User: How can an antibody grip a largely helical surface where greasy side chains sit among charged and polar ones? My target is a Paraburkholderia tail assembly chaperone.

Target sequence: MPYVLAKNPTFTTLVRVVEPGTADDGSLETHEFTAEFKRLKRDEAEALMKSGQLAYVVLADVLVGWSGLKGEDGAVLPFTTQYRDALLQIPHAIVALWDAFLLNTSGAARKN

Starting Fv: VH: EVTLKESGPALVKPTQTLTLTCTFSGFSLGTDVIEAGWIRQPPGKALEWLANILMFDVKNYNPSLKNRLTISKDTSKNQVVLTMTNMDPVDTATYYCARFRVFYIDVWGQGTMVTVSS VL: DIQMTQSPSSLSASVGDRVTITCLASEDIYNYLAWYQQKPGKAPKLLIYAASGLQSGVPSRFSGSGSGTDYTLTISSLQPEDFATYYCQQLAQPPYTFGGGTKVEIK

A model of the two together, with the target as the first chain:
């Protein structure tokens, strides 16, 4: 019997978006949700880094789902291309998504 | 705590090659996601970006310095190295190594002053 | 290459003043803009990332705003420790160019 290697085409990871707090005293607020990204092979990830594309463009391609992302009224937002594009208009969200994607694509553990 | 420290000569003669080493402490170049790079500042003047090195050994250089720059990393020593050929008195500056995050520089070394003079 | 035009090159202000510093990019940088503070003899320190993201440990009197090609750093009430030189940097595409700097001096 030939050996069959099954591989999950995506991975999930926690994303922490840090924003200035509403108290206006230098405090920060942290918002968390789980993102789902395409799992790239090493040569695909390397080609992506060499391309020089903006992180926004890359994230629009590799971000394929999420859970636990909430809207203004506290309701969980479904993953749609419209909501994805809206999320990618938020600079703090782009930074958090990019860091999480790179950390998990490189195989390195995130350090603070 | 992540810290960065530059090392190299304080004085270089014109036409010589400058080699600067940045040593990282508090994380590992071999296992951490690291973008690292170099910035310089002539006395009393603005900051100038020189080069960075990304994941998968992807390198970017300031094109105004043409082929004078080479950046590399040595994960066994936890170091990033910059070489700059054909030094000239106009290259006199403080040279900083830095950790690049995706959209900003979050950690700077303290800088090393390099004087190019006969 | 993206040119960053920072203005003013210097300004004089008193403690308590609102200070505004601008950077104009020669093309859209999509909020890939950082602001740094530098004191004499010291390395720069990050204040603002992604045009408006406040770095941990930076007082809330610092804020960043703008989009497209026009970006602004604001200090809402200047403090004695804020007299320094400020730089913007675009990080949209290499070379990752800096603005020319703004020296903020006591009046």
């Amino acid at each position: 019997m030939p050996y069959v290697l099954a591989k999950n085409p995506t991975f999930t990871t926690l994303v922490r978006v840090v924003e200035p707090g509403t108290a206006d005293d230098g405090s920060l607020e942290t918002h968390e949700f789980t993102a789902e990204f395409k799992r790239l092979k090493r040569d695909e990830a390397e080609a992506l880094m060499k391309s020089g594309q903006l992180a926004y463009v890359v994230l629009a391609d590799v971000l394929v789902g999420w859970s636990g992302l909430k809207g203004e009224d506290g309701a969980v937002l479904p993953f749609t291309t419209q909501y994805r594009d809206a999320l990618l208009q938020i600079p703090h969200a782009i930074v958090a998504l990019w860091d999480a994607f790179l950390l998990n694509t490189s195989g390195a553990a995130r350090k603070n | 705590e992540v810290t960065l420290k530059e090392s190299g000569p304080a004085l270089v003669k014109p036409t010589q090659t400058l080699t600067l080493t940045c040593t990282f402490s508090g994380f590992s170049l071999g296992t951490d996601v690291i973008e690292a790079g170099w910035i310089r500042q002539p006395p009393g003047k603005a900051l100038e970006w020189l080069a960075n090195i990304l994941m998968f050994d992807v390198k970017n250089y300031n094109p105004s310095l043409k082929n004078r720059l080479t950046i590399s990393k040595d994960t066994s020593k936890n170091q990033v190295v910059l070489t700059m050929t054909n030094m000239d008195p106009v290259d006199t500056a403080t040279y900083y190594c830095a950790r690049f995050r995706v959209f900003y520089i979050d950690v700077w070394g303290q800088g090393t002053m390099v004087t190019v003079s006969s | 290459d993206i040119q960053m035009t920072q203005s003013p090159s210097s300004l004089s202000a008193s403690v308590g003043d609102r200070v505004t510093i601008t950077c104009l990019a020669s093309e859209d940088i999509y909020n890939y803009l950082a602001w740094y503070q530098q004191k004499p003899g010291k390395a720069p320190k990050l204040l603002i990332y992604a045009a408006s993201g406040l770095q941990s440990g930076v007082p809330s009197r610092f804020s960043g705003s703008g989009s497209g090609t026009d970006y602004t750093l604001t200090i809402s009430s200047l403090q004695p420790e804020d007299f320094a030189t400020y730089y913007c940097q675009q990080l949209a595409q290499p070379p990752y160019t800096f603005g020319g700097g703004t020296k903020v001096e006591i009046k």

Advisor: It has to cover nonpolar surface without stranding polar groups. Initially, the heavy chain covers target M49, I94, V95, W98 and L102, while the light chain meets target L54, P91 and H92. Numbering is sequential along each chain. All structures and binding changes here are computed, not measured. Each variant is compared with the incumbent, the best design so far.

User: What do light-chain A50T and S52T do?

Advisor: They are predicted to destabilize the complex. Light-chain A50 rests against target P91, and light-chain S52 grazes target H92. The variant cannot be placed reliably, so its contacts offer no explanation.

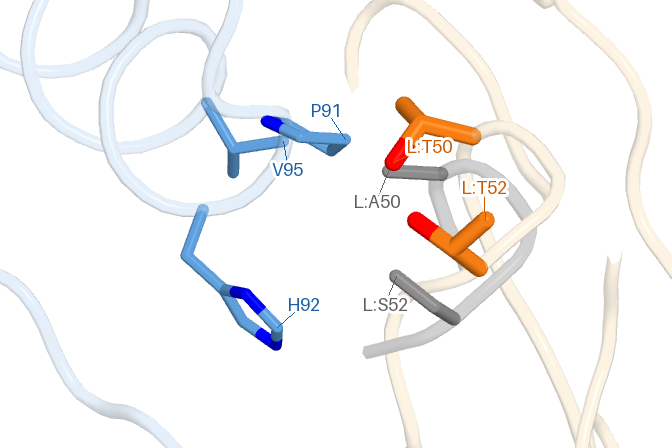
Light-chain A50T and S52T near target P91, H92 and V95, with old side chains gray, new ones orange and target residues blue. Each close-up shows one of several predicted models, with close polar atoms joined by dashes; the description keeps to bonds found in a majority of the models.

User: And light-chain S52T alone?

Advisor: Predicted binding is unchanged. A glancing contact moves from target H92 to P91, and light-chain Y49 gains a hydrogen bond to target H92. This implicates A50T in the previous loss, perhaps through crowding.

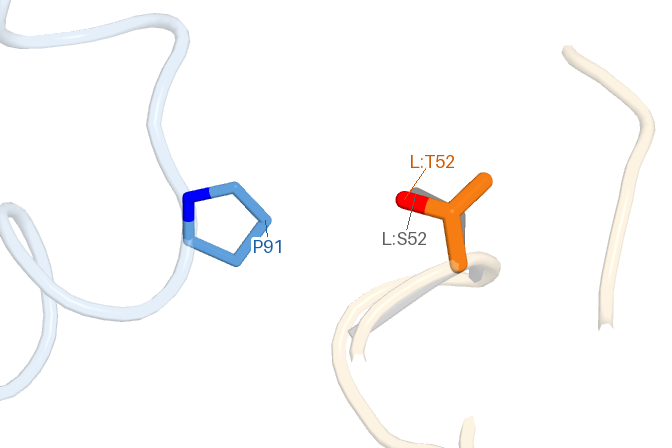
Light-chain S52T near target P91, with the old binder overlaid on the new pose.

User: What about heavy-chain V58W?

Advisor: It ties in silico. Valine contacts target M49 and K50; tryptophan keeps only K50. The pose shifts and adds contacts elsewhere, without net benefit.

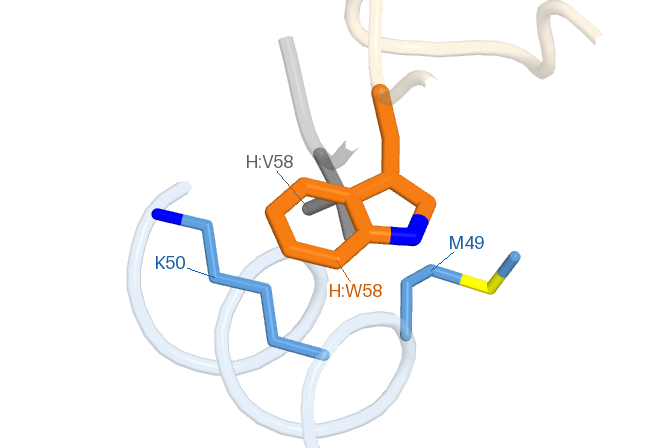
Heavy-chain V58W beside target M49 and K50.

User: Heavy-chain F103V with light-chain A92V?

Advisor: The modelled interaction holds steady. Removing the ring sacrifices packing against target I94 and V95, while light-chain V92 settles against target L54 in a shifted pose, possibly compensating.

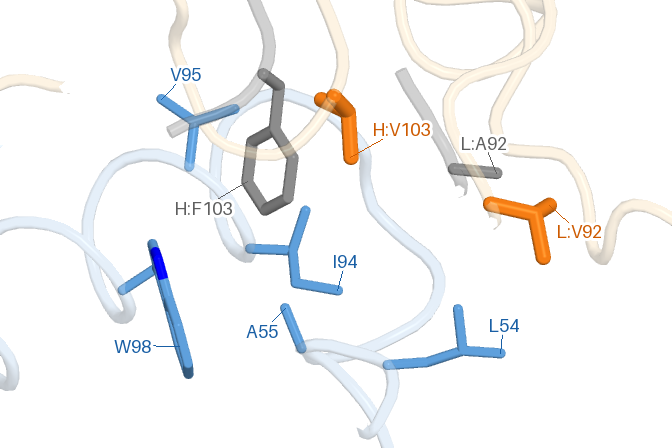
Heavy-chain F103V and light-chain A92V with target L54, I94 and V95.

User: How does heavy-chain R101D fare?

Advisor: It is predicted to bind far more weakly. The arginine lightly touches target D99. No dependable pose emerges for aspartate, but repulsion between two carboxylates is a plausible cause.

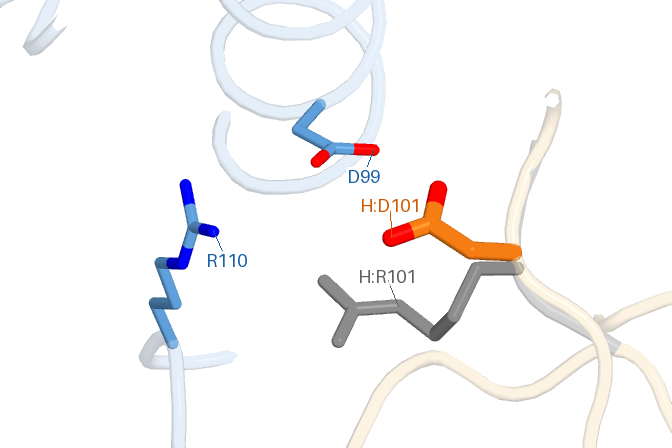
Heavy-chain R101D overlaid on the earlier pose, near target D99 and R110.

User: Light-chain Y32R with S52T?

Advisor: This pair is expected to hurt badly. The tyrosine lies against target L54 and A55 and hydrogen-bonds to the backbone of target A55 and Y56. The new pose is uncertain, but S52T alone is neutral, so replacing the tyrosine probably explains the loss.

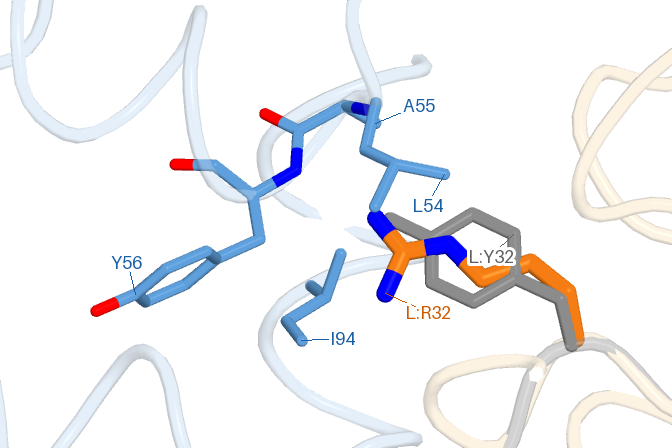
Light-chain Y32R overlaid on the earlier pose, near target L54, A55 and Y56.

User: Heavy-chain V33N with light-chain Y32F?

Advisor: The modelled interaction gets much weaker, with no trustworthy pose. Phenylalanine lacks the hydroxyl for those backbone bonds, while asparagine puts a polar group where valine skims target S106 and A108. Either could contribute.

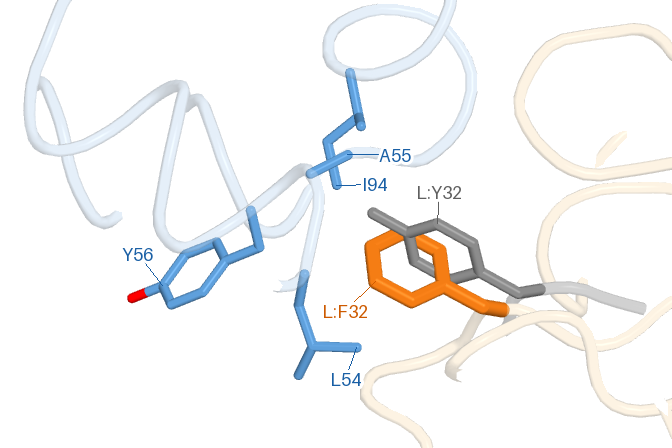
Light-chain Y32F with target L54, A55, Y56 and I94.

User: Heavy-chain F103Y and Y104T?

Advisor: They make no clear predicted difference. Heavy-chain residue 103 trades packing on target I94 and V95 for a brush with A55, and heavy-chain 104 loses its faint touch on target V95. The contacts don't explain this tolerance.

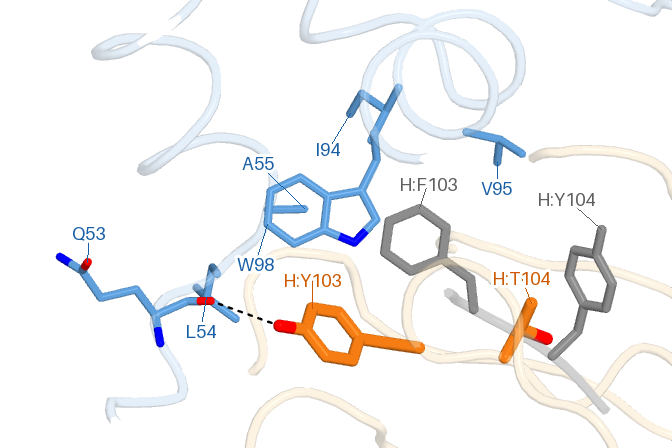
Heavy-chain F103Y and Y104T near target A55, I94 and V95.

User: Heavy-chain F56D and V102W?

Advisor: The variant underperforms severely in silico and has no reliable pose. Aspartate replaces a ring lying across target R42, A45, E46 and M49, while tryptophan adds bulk where valine meets target W98. Lost packing, repulsion and crowding are all possible.

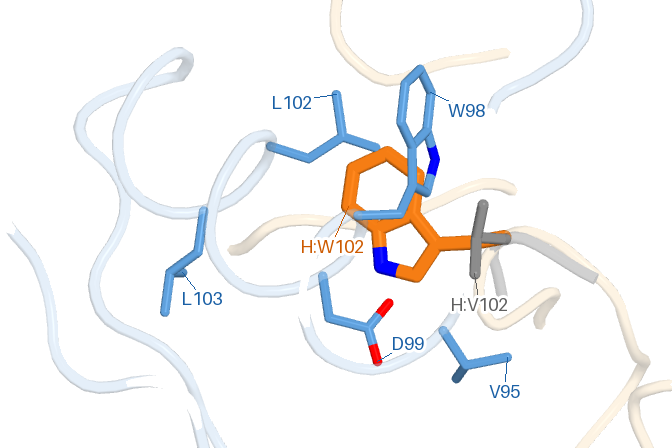
Heavy-chain V102W overlaid on the earlier pose, near target V95, W98 and L102.

User: Heavy-chain M55F with light-chain S52Y?

Advisor: Expected binding stays level. Phenylalanine keeps methionine's contacts with target M49 and L102 but drops S106. Tyrosine reaches target P91 and hydrogen-bonds to the Q89 backbone, so added contacts need not mean improvement.

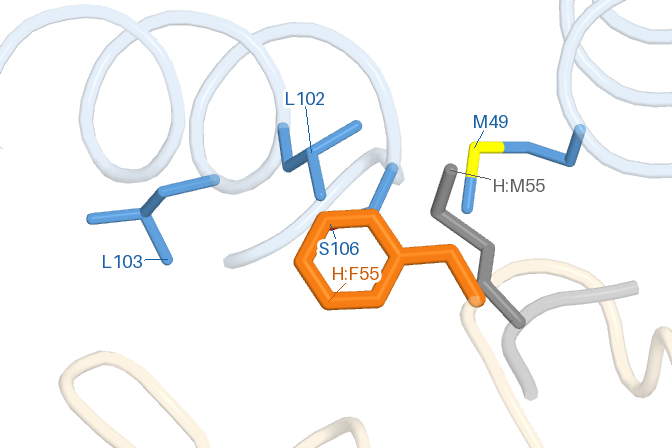
Heavy-chain M55F among target M49, L102, L103 and S106.

User: Heavy-chain M55S and V58E?

Advisor: They are predicted to destabilize the complex greatly. The original side chains together cover target M49, K50, L102 and S106. The new pose is unresolved, but polar replacements probably suit this largely greasy patch poorly.

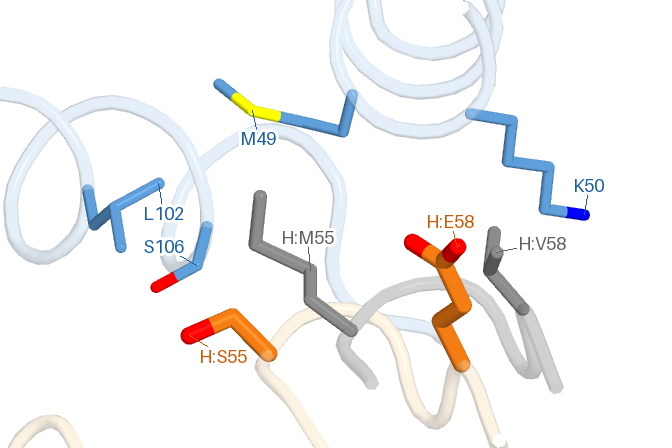
Heavy-chain M55S and V58E with target M49, K50, L102 and S106.

User: Heavy-chain D32S?

Advisor: It is neutral in silico. Neither side chain makes lasting contact with the target, so the charge seems dispensable. The starting design remains the incumbent.

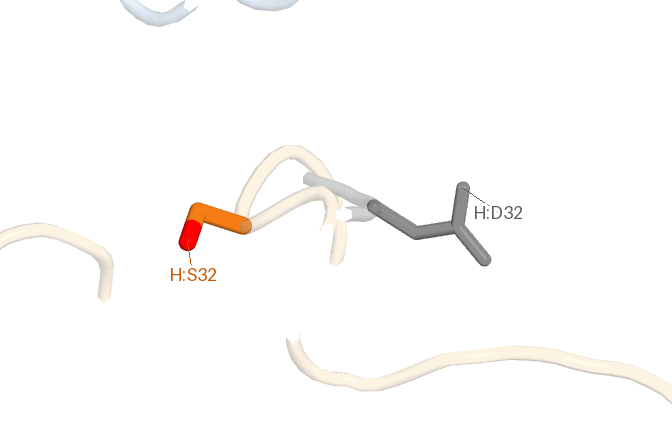
Heavy-chain D32S, with the old binder overlaid on the new pose and no target residue nearby.

User: Heavy-chain L54N and R101H?

Advisor: This variant is predicted to bind more tightly and becomes the incumbent. Asparagine newly grazes target M49, and histidine, like arginine, just reaches target D99. The pose shifts: light-chain Y49 and the light-chain L54 backbone hydrogen-bond to target H92, while heavy-chain M55 and V58 lose packing on target M49. Repositioning may explain the gain, but neither change can be credited alone.

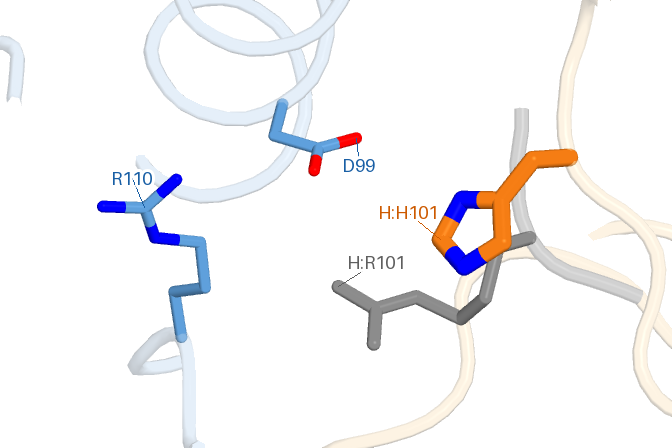
Heavy-chain R101H near target D99 and R110.

User: On that background, light-chain Y32F and G53V?

Advisor: The modelled interaction gets weaker. Phenylalanine still meets target L54 and Y56 but loses both backbone hydrogen bonds. Valine presses against target H92, which loses its bond to the light-chain backbone. Packing apparently fails to replace these polar contacts.

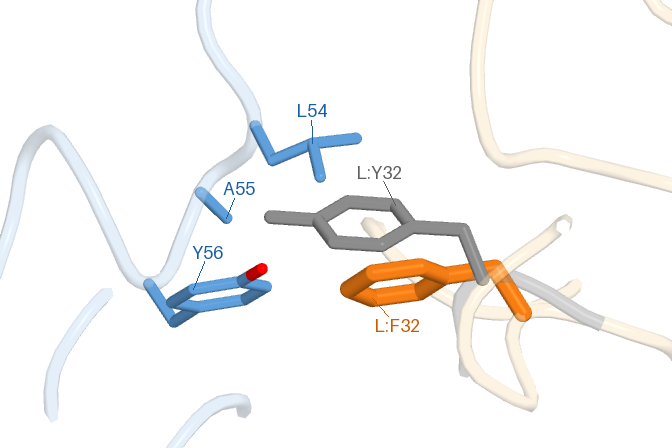
Light-chain Y32F beside target L54, A55 and Y56.

User: Light-chain Y49M and S56Y?

Advisor: Together they are predicted to stabilize the complex, and both carry forward. Where serine only skims target L28, tyrosine spreads over target V18, E19, P20, L28 and H92 and hydrogen-bonds to the V18 backbone. That plausibly outweighs the losses at light-chain 49, where methionine keeps packing on target H92 but gives up its hydrogen bond and the contacts with P91 and V95.

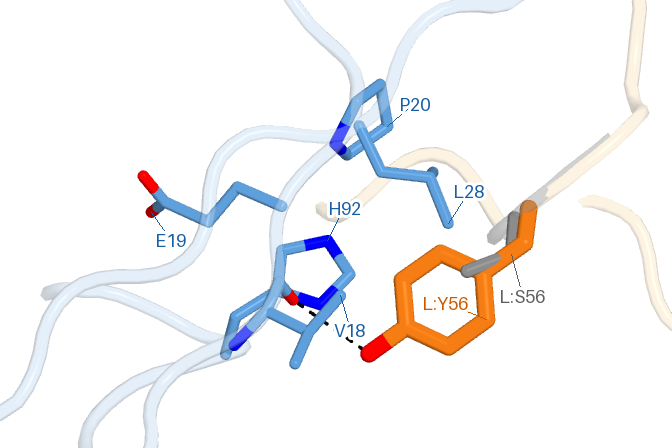
Light-chain S56Y with target V18, E19, P20, L28 and H92.

User: Heavy-chain Y104L with light-chain A92S?

Advisor: Predicted affinity hardly moves, so the incumbent stays. Leucine loosens the contact with target V95, and serine picks up a faint one with target L54. Both positions appear tolerant.

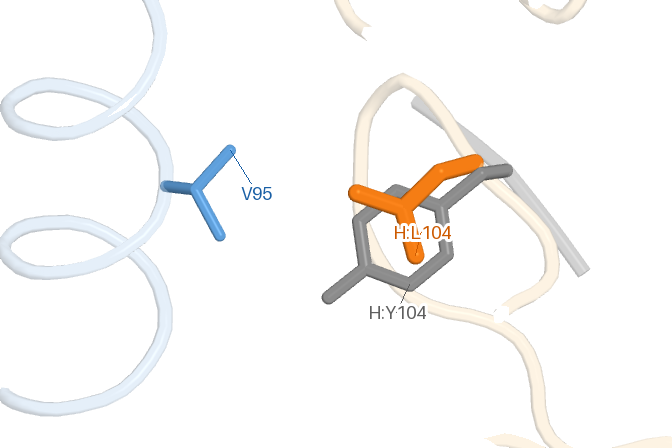
Heavy-chain Y104L beside target V95.

User: Light-chain M49F?

Advisor: It outperforms the incumbent in silico and replaces it. Phenylalanine covers target P91, H92 and V95, whereas methionine reaches only H92. This single change suggests that a flat ring fits the helical patch better.

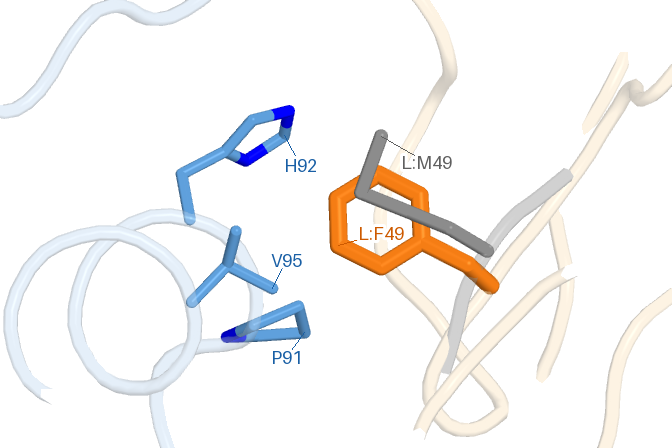
Light-chain M49F with target P91, H92 and V95.

User: Heavy-chain F56I and H101V?

Advisor: They are expected to hurt considerably. Isoleucine retains target M49 and swaps S106 for E46 and R110. In the incumbent, histidine rests on target V95 and hydrogen-bonds to D99; valine does neither. Losing that polar partner may matter, though the changes are not separated.

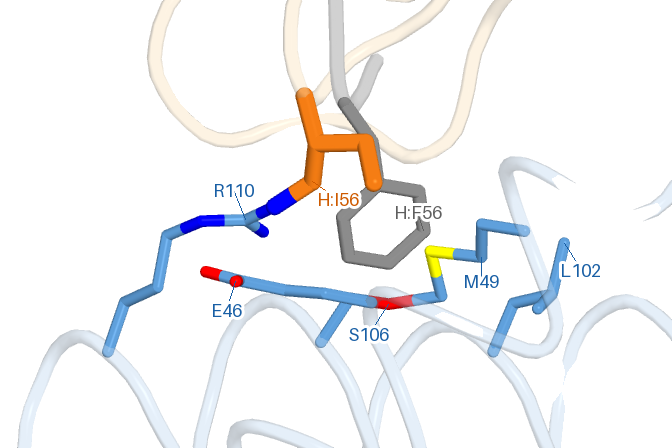
Heavy-chain F56I near target E46, M49, S106 and R110.

User: Which design is best overall?

Advisor: The one carrying heavy-chain L54N and R101H with light-chain Y49F and S56Y, relative to the start. It is predicted to bind far more tightly than the starting design, with a confidently modelled interface.

Its sequence: VH: EVTLKESGPALVKPTQTLTLTCTFSGFSLGTDVIEAGWIRQPPGKALEWLANINMFDVKNYNPSLKNRLTISKDTSKNQVVLTMTNMDPVDTATYYCARFHVFYIDVWGQGTMVTVSS VL: DIQMTQSPSSLSASVGDRVTITCLASEDIYNYLAWYQQKPGKAPKLLIFAASGLQYGVPSRFSGSGSGTDYTLTISSLQPEDFATYYCQQLAQPPYTFGGGTKVEIK

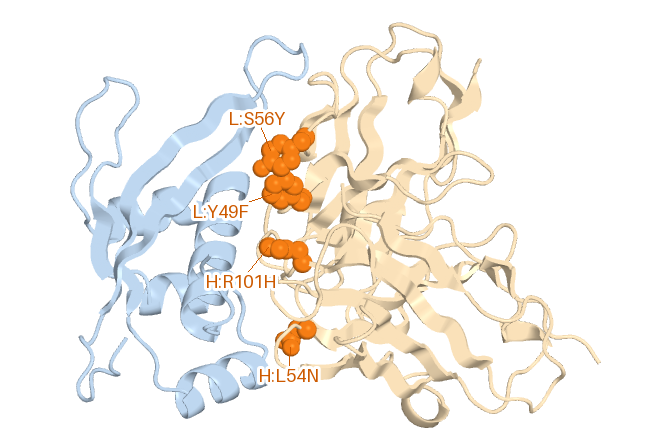
The whole complex, with the target pale blue, the binder pale orange and side chains differing from the start as orange spheres.

User: What does this target want from a binder?

Advisor: The predictions favor three light-chain aromatics: Y32, offering a hydroxyl to the target backbone at A55; F49, covering target P91, H92 and V95; and Y56, lying along the target strand from V18 to P20. Light-chain 50 seems best kept small.

On the heavy chain, they favor hydrophobic side chains at 55, 56 and 58 around target M49 and L102, and a hydrogen-bonding partner such as histidine at 101, facing target D99. Heavy-chain V102 covers target W98, while heavy-chain 103 and 104 tolerate some variation.

They argue most directly against an acid at heavy-chain 101. Paired changes also caution against losing the light-chain Y32 hydroxyl, enlarging heavy-chain 102, or placing acidic and small polar groups over the target's M49 patch.